Student: The target is a homeodomain-like protein from Emiliania huxleyi: KEWSPHEDELIRRGVEQLGCRWRVIAAQLPGRSDDAVRNRWSRLQDTAKSRTGGRDGGERSSWTRAEDDVIVQGVSELGHKWFEIARRLPGRTDHAIRNRW

The starting binder is a nanobody: EVQLQASGGGLVQPGGSLRLSCAASGIELLLNTMSWYRQAPGKQREVVATIKGSGITRYQDSVEGRFTISRDMAKNTVYLQMNSLKPEDTAVYFCNARPIFQPGVQYWGQGTQVTVSS

The two are predicted to dock like this:
């Protein structure tokens, strides 16, 4: 069974707000086990890294003012939706952005 | 159904402390992002402190170092410890819950008045 965009968004929101509590997140996704959710999260992270061209999911170098401005604006518009904000910063992960905030 | 009961407000002198409580029913704290907001007369309601389901906290710059949000999962209660209170902290304080898995939904408690005055 393919993963829907809605399910992917719930996983992202769950990780953002709960961390790696896979059983809690999976309880909100009918028909999905905690293992399935964890595996899907891993694939979502792998796809994000490939799309951005970055080497890892953490901070790699000094943060620029332009990047800080994107974070501030993203939080203003979206709140703490680090995955959504990360789409505006090629080469930075949601974990790196959250840590910078 | 869902109820957020805020309490602990009062009159206090500058430099004093208060502890606000928000007793929740109908929701689980783990599944909600919990926040304290405040609204001074003539001003917009503003977020003061937030605690995620994970326990990670965030504070408005003007209260960081003075206010601490915390929670007790067994009592299903969220707290705001307010130290070194200033007259500008005078406001009605509100408890807010945002269900993690229901985007756009939020619940508000009744406000509790905090007055910091000589």
């Amino acid at each position: 069974k393919e993963w829907s965009p809605h399910e992917d968004e719930l996983i992202r929101r769950g990780v953002e707000q709960l961390g790696c509590r896979w059983r809690v997140i999976a309880a909100q996704l009918p028909g999905r086990s905690d293992d399935a959710v964890r595996n899907r999260w891993s694939r979502l992270q792998d796809t994000a890294k490939s799309r951005t061209g970055g080497r890892d999911g953490g901070e790699r170098s000094s943060w620029t003012r332009a990047e800080d401005d994107v974070i501030v604006q993203g939080v203003s518009e979206l709140g703490h939706k680090w995955f959504e904000i990360a789409r505006r910063l090629p080469g930075r992960t949601d974990h790196a952005i959250r840590n910078r905030w | 159904e869902v109820q957020l009961q805020a309490s602990g407000g009062g009159l206090v002198q500058p430099g004093g402390s208060l502890r606000l409580s928000c007793a929740a029913s109908g929701i689980e704290l783990l599944l909600n992002t919990m926040s304290w907001y405040r609204q001074a007369p003539g001003k917009q309601r503003e977020v003061v402190a937030t605690i995620k389901g994970s326990g990670i906290t965030r504070y408005q710059d003007s209260v960081e170092g003075r206010f601490t949000i915390s929670r007790d999962m067994a009592k299903n209660t969220v707290y705001l410890q307010m130290n070194s209170l200033k007259p500008e902290d005078t406001a009605v304080y509100f408890c807010n819950a945002r269900p993690i898995f229901q985007p756009g939904v939020q619940y508000w408690g009744q406000g509790t008045q905090v007055t910091v005055s000589s």

Where do they meet?

Tutor: Mainly on the target's helices, around Leu10, Arg13, Glu16, Gln17, Leu18, Ile25 and Gln28. Numbering is sequential along each chain, not an antibody scheme. Every structure here, and every gain, loss or tie, is computed rather than measured. Each mutant is compared with the baseline, the best design so far.

Student: In the binder, what about serine in place of Leu30 and arginine in place of Pro103?

Tutor: Leu30, in CDR1, rests against target Leu18 and Val24; Pro103, in CDR3, against target Arg13. The mutant ranks lower, with no reliable pose. Lost hydrophobic contact or repulsion between arginines could be responsible.

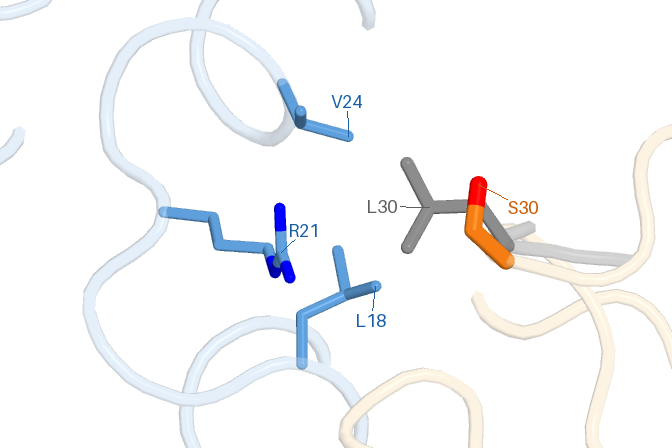
Serine in place of Leu30 near target Leu18, Arg21 and Val24, with old side chains gray, new ones orange and target residues blue. Here and below, any dashes link polar atoms that lie close in one sampled model; a bond that most other predictions lack is treated as absent in the text.

Student: Histidine in place of Arg58, with valine in place of Phe101?

Tutor: Arg58, in CDR2, grazes target His80, while Phe101 nestles among target Leu10, Gly14, Leu18, Ile25 and Gln28. Predicted affinity decreases sharply, and the placement becomes uncertain. Valine probably underfills that hollow, though the substitutions aren't separated.

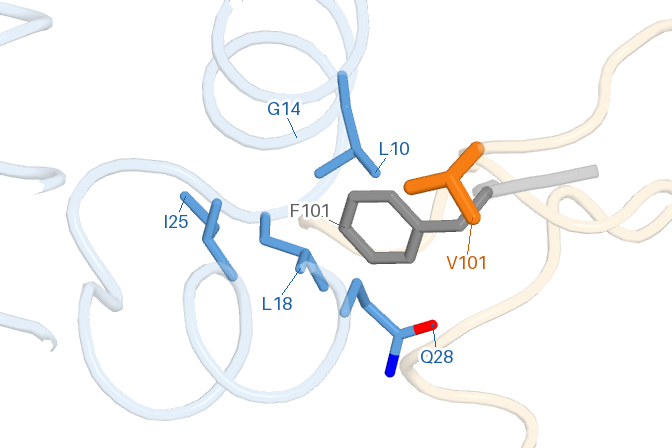
Valine in place of Phe101, with target Leu10, Gly14, Leu18, Ile25 and Gln28.

Student: Glutamine in place of Lys52, plus threonine in place of Ile100?

Tutor: Lys52 forms a salt bridge with target Glu16 and touches Gln17; Ile100 lies against target Arg13, Gln17 and Leu18. The modelled interaction gets much weaker, without a dependable pose. Losing either the charge or the nonpolar surface might explain it.

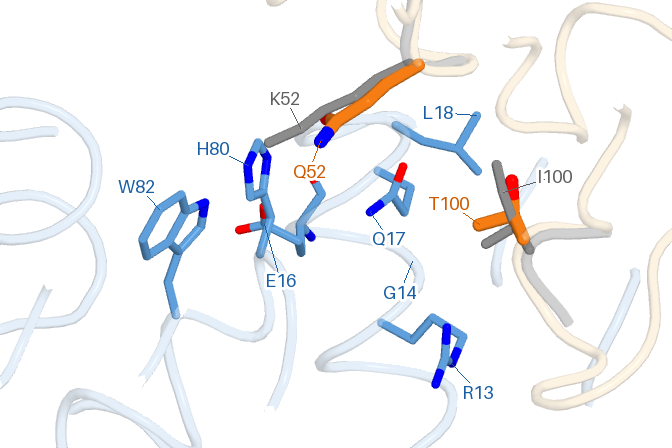
Glutamine in place of Lys52 and threonine in place of Ile100, with target residues including Arg13, Glu16, Gln17 and Leu18.

Student: Proline in place of Leu30, and tyrosine in place of Ser54?

Tutor: Leu30 covers target Leu18 and Val24. Ser54 touches target Leu18 and shares a backbone hydrogen bond with Gln17. The pair is predicted to impair binding, and no clear pose emerges. Proline may distort CDR1, or tyrosine may crowd CDR2.

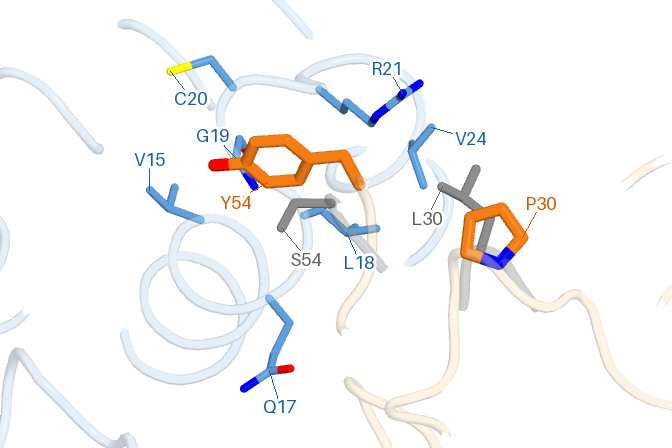
Proline in place of Leu30 and tyrosine in place of Ser54, near target Gln17, Leu18 and Val24.

Student: Arginine in place of Lys52?

Tutor: Lysine pairs with target Glu16 and leans on Gln17. This substitution is predicted to be tolerated, ranking about level, so the baseline stays. Arginine keeps the Gln17 contact and hydrogen-bonds to Glu16's backbone, perhaps compensating for the lost salt bridge.

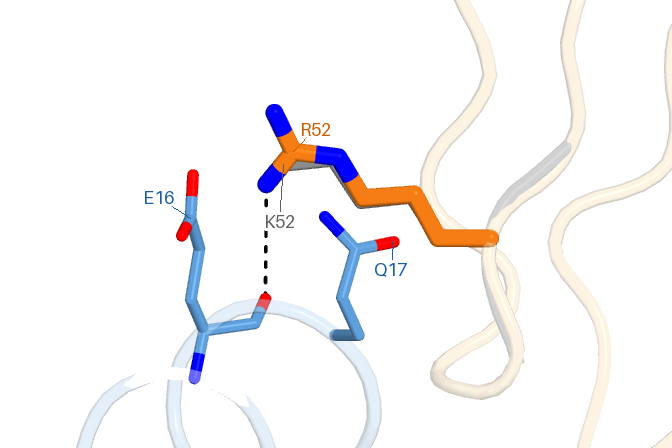
Arginine in place of Lys52, beside target Glu16 and Gln17.

Student: Asparagine in place of Ile100?

Tutor: Isoleucine contacts target Arg13, Gln17 and Leu18. The mutant ranks far lower and cannot be placed reliably. A polar amide presumably suits Leu18 and the carbon stems of its neighbours poorly.

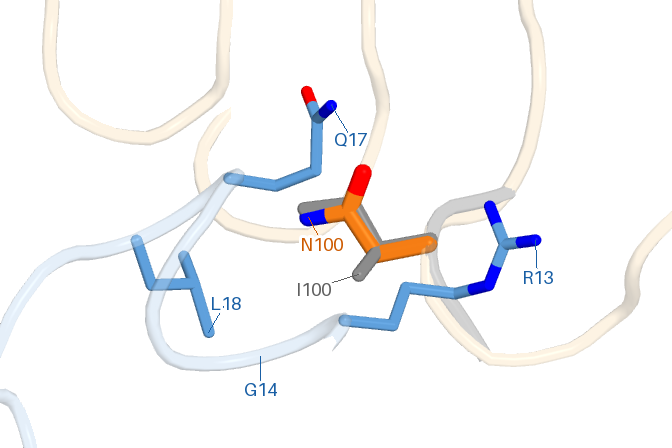
Asparagine in place of Ile100, with target Arg13, Gly14, Gln17 and Leu18.

Student: And glutamate in place of Ile100?

Tutor: That replaces the same contacts, including target Arg13. Predicted affinity decreases, again with an uncertain pose. A possible charge pair apparently cannot substitute for hydrophobic packing.

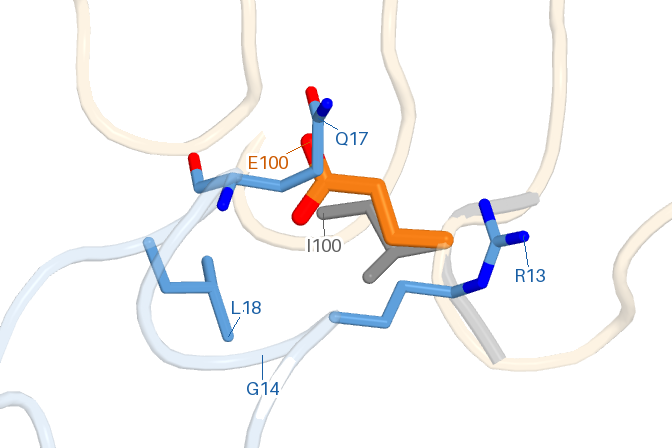
Glutamate in place of Ile100, with target Arg13, Gly14, Gln17 and Leu18.

Student: Tyrosine in place of Lys52?

Tutor: Lysine reaches target Glu16 and Gln17. The change is predicted to be damaging, leaving no trustworthy pose. Since arginine is tolerated, a flexible, positive side chain seems preferable to a neutral ring.

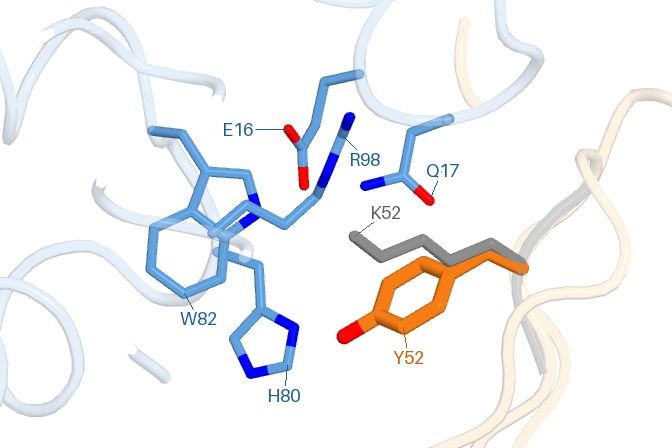
Tyrosine in place of Lys52, with target residues including Glu16 and Gln17.

Student: Isoleucine in place of Pro103?

Tutor: Proline touches only target Arg13. The modelled interaction gets stronger, making this the baseline. The pose shifts, Ile103 reaches target Glu9 and Leu10 as well, and binder Pro99 gains a backbone hydrogen bond to Arg13. Wider nonpolar coverage of the helix probably helps.

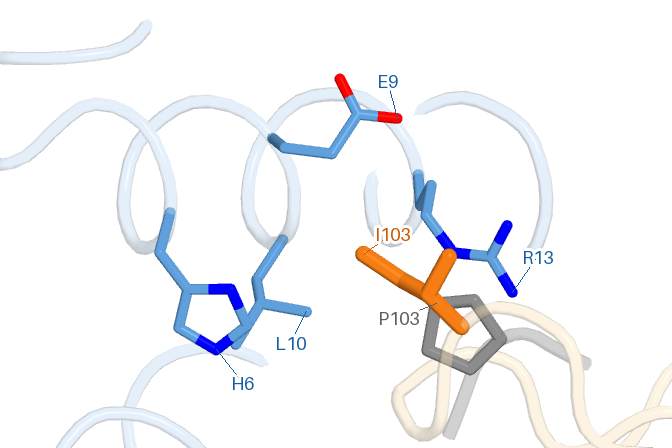
Isoleucine in place of Pro103, with target His6, Glu9, Leu10 and Arg13.

Student: Phenylalanine in place of Ser54?

Tutor: Serine sits against target Leu18, its backbone bonded to Gln17. This is predicted to impair binding severely, and the pose is unresolved. A ring may not fit where the backbones approach so closely.

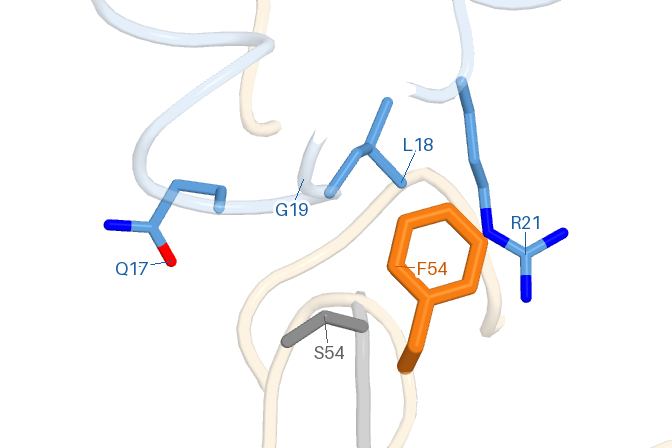
Phenylalanine in place of Ser54, with target Gln17, Leu18, Gly19 and Arg21.

Student: Serine in place of Thr33?

Tutor: Thr33, in CDR1, hydrogen-bonds to target Gln17. The mutant ranks higher and becomes the baseline. Ser33 only brushes Gln17, but binder Ser54 gains a hydrogen bond to that residue's backbone. Removing a methyl group may let the loops settle closer.

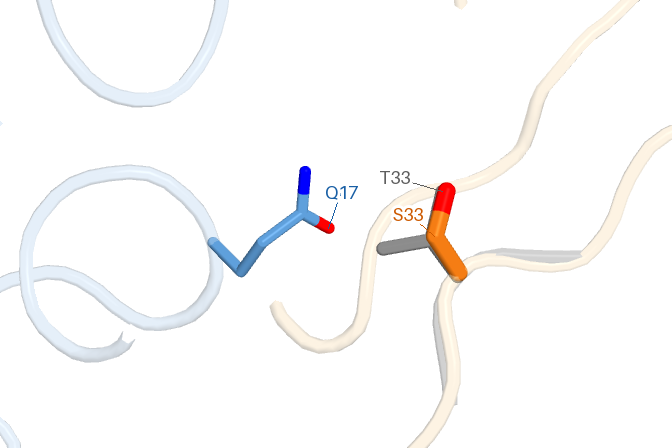
Serine in place of Thr33, beside target Gln17.

Student: Leucine in place of Phe101?

Tutor: The ring occupies the hollow between target Leu10, Gly14, Leu18, Ile25 and Gln28. Predicted affinity decreases steeply, with no convincing pose. Hydrophobicity alone seems insufficient; the ring's size and flatness probably matter.

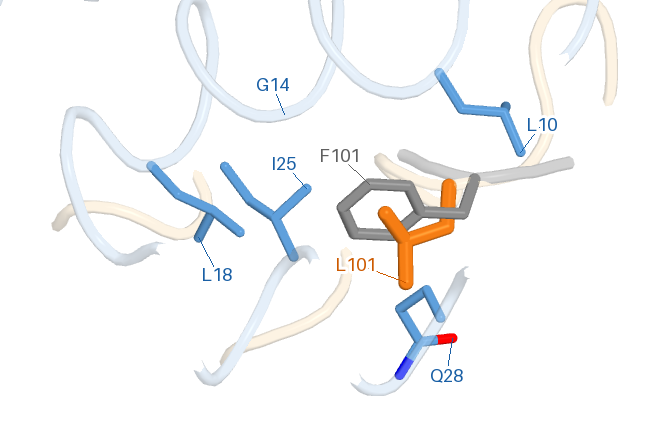
Leucine in place of Phe101, with target Leu10, Gly14, Leu18, Ile25 and Gln28.

Student: Valine in place of Ile103?

Tutor: Isoleucine spans target Glu9, Leu10 and Arg13. The modelled interaction gets weaker. In a shifted pose, valine touches only Arg13, as proline does, suggesting that isoleucine's extra reach counts.

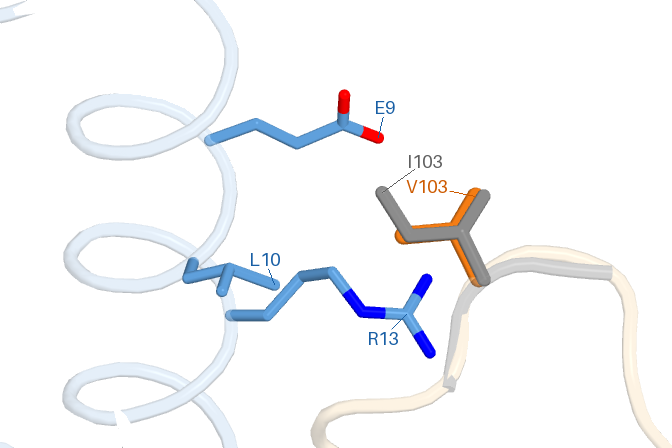
Valine in place of Ile103, with target Glu9, Leu10 and Arg13.

Student: Arginine in place of Lys52, with glutamate in place of Ile56?

Tutor: In this baseline Lys52 just lies against target Gln17, and Ile56 skims target Gln73 and Glu77. The combination ranks far lower. The pose moves: Arg52 bonds with target Glu16, binder Val47 and Arg58 meet target Phe83, and Arg58 pairs with target Asp94. However, Glu56 finds no steady partner, and binder Ser54 loses its added hydrogen bond. Glutamate near target Glu77 is the likelier culprit, since arginine alone is tolerated in the starting design.

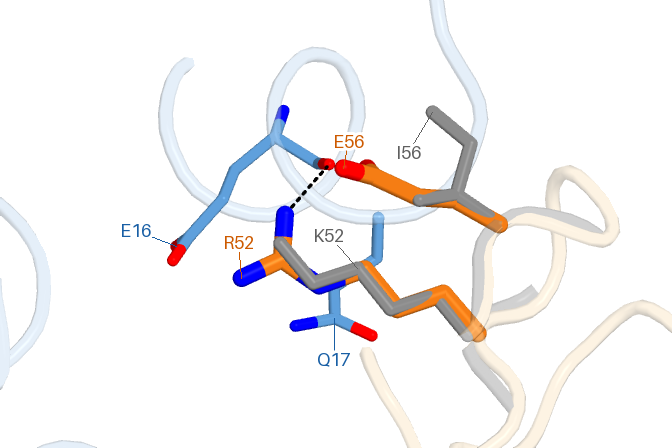
Arginine in place of Lys52 and glutamate in place of Ile56, with target Glu16 and Gln17.

Student: Glycine in place of Ser54, and alanine in place of Pro99?

Tutor: Ser54 hydrogen-bonds to target Gln17 and touches Leu18; Pro99's backbone bonds to target Arg13. Together they are predicted to be advantageous, and both enter the baseline. The pose shifts, the backbone bonds persist, and serine's other contacts vanish. Added flexibility may ease the fit, but neither substitution can be credited alone.

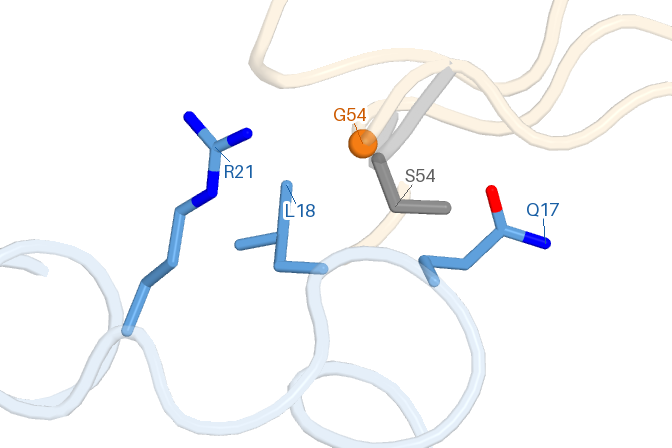
Glycine in place of Ser54, with target Gln17, Leu18 and Arg21.

Student: Threonine in place of Ser33, with asparagine in place of Gly54?

Tutor: Ser33 now hydrogen-bonds to target Arg87, and Gly54 to target Gln17's backbone. The modelled interaction gets far weaker. Thr33 switches to Gln17 and Asn54 adds contacts with target Gln17, Leu18 and Arg88, but the pose moves and binder Gly53 loses its backbone bond to Gln17. Extra bulk at either position may displace the loops.

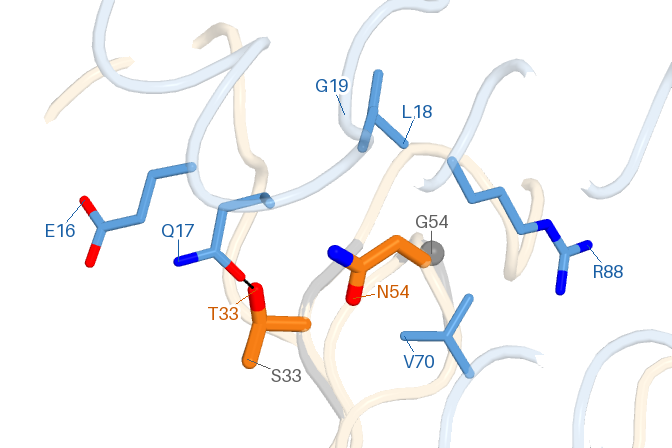
Threonine in place of Ser33 and asparagine in place of Gly54, with target residues including Gln17, Leu18 and Arg88.

Student: Isoleucine in place of Leu31?

Tutor: Leu31, in CDR1, touches target Gln28. The swap is predicted to be highly damaging, with no secure pose, so the baseline stands. That modest contact doesn't explain so large an effect.

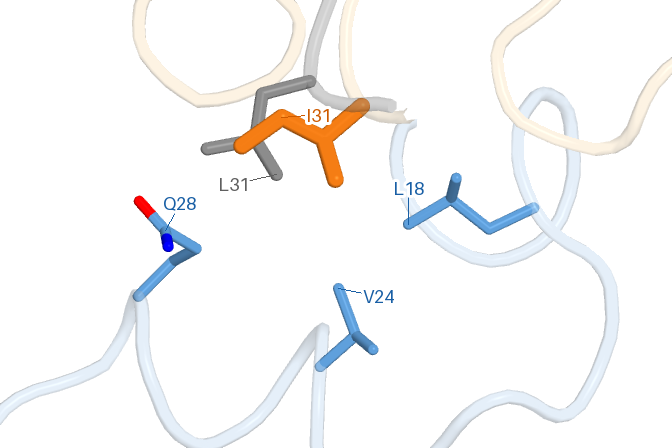
Isoleucine in place of Leu31, with target Leu18, Val24 and Gln28.

Student: Which design is best overall?

Tutor: The one carrying Ser33, Gly54, Ala99 and Ile103, which ranks far higher than the start and has a confidently predicted interface: EVQLQASGGGLVQPGGSLRLSCAASGIELLLNSMSWYRQAPGKQREVVATIKGGGITRYQDSVEGRFTISRDMAKNTVYLQMNSLKPEDTAVYFCNARAIFQIGVQYWGQGTQVTVSS

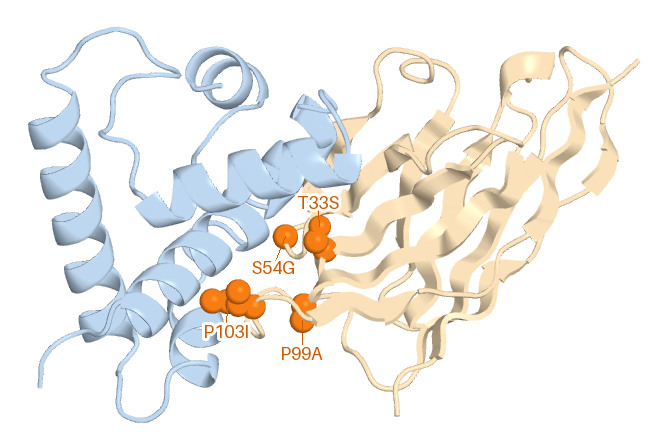
The final complex, with the target pale blue, the binder pale orange and side chains that differ from the start as orange spheres.

Student: So what does this target want?

Tutor: The predictions favor a hydrophobic CDR3: Phe101 in the hollow by target Gly14, Ile100 against target Leu18, and Ile103 reaching target Leu10. They favor keeping binder Leu31 and probably Leu30, a positive side chain at binder position 52 near target Glu16, and small residues at 33 and 54, with CDR2's backbone bonded to target Gln17. Framework Tyr37 and Val47 add contacts around target Phe83 and Glu84, though their contribution is untested. In the binder, avoid polar residues at 100, smaller ones at 101 or 103, rings at 52 or 54, and probably a negative charge at 56.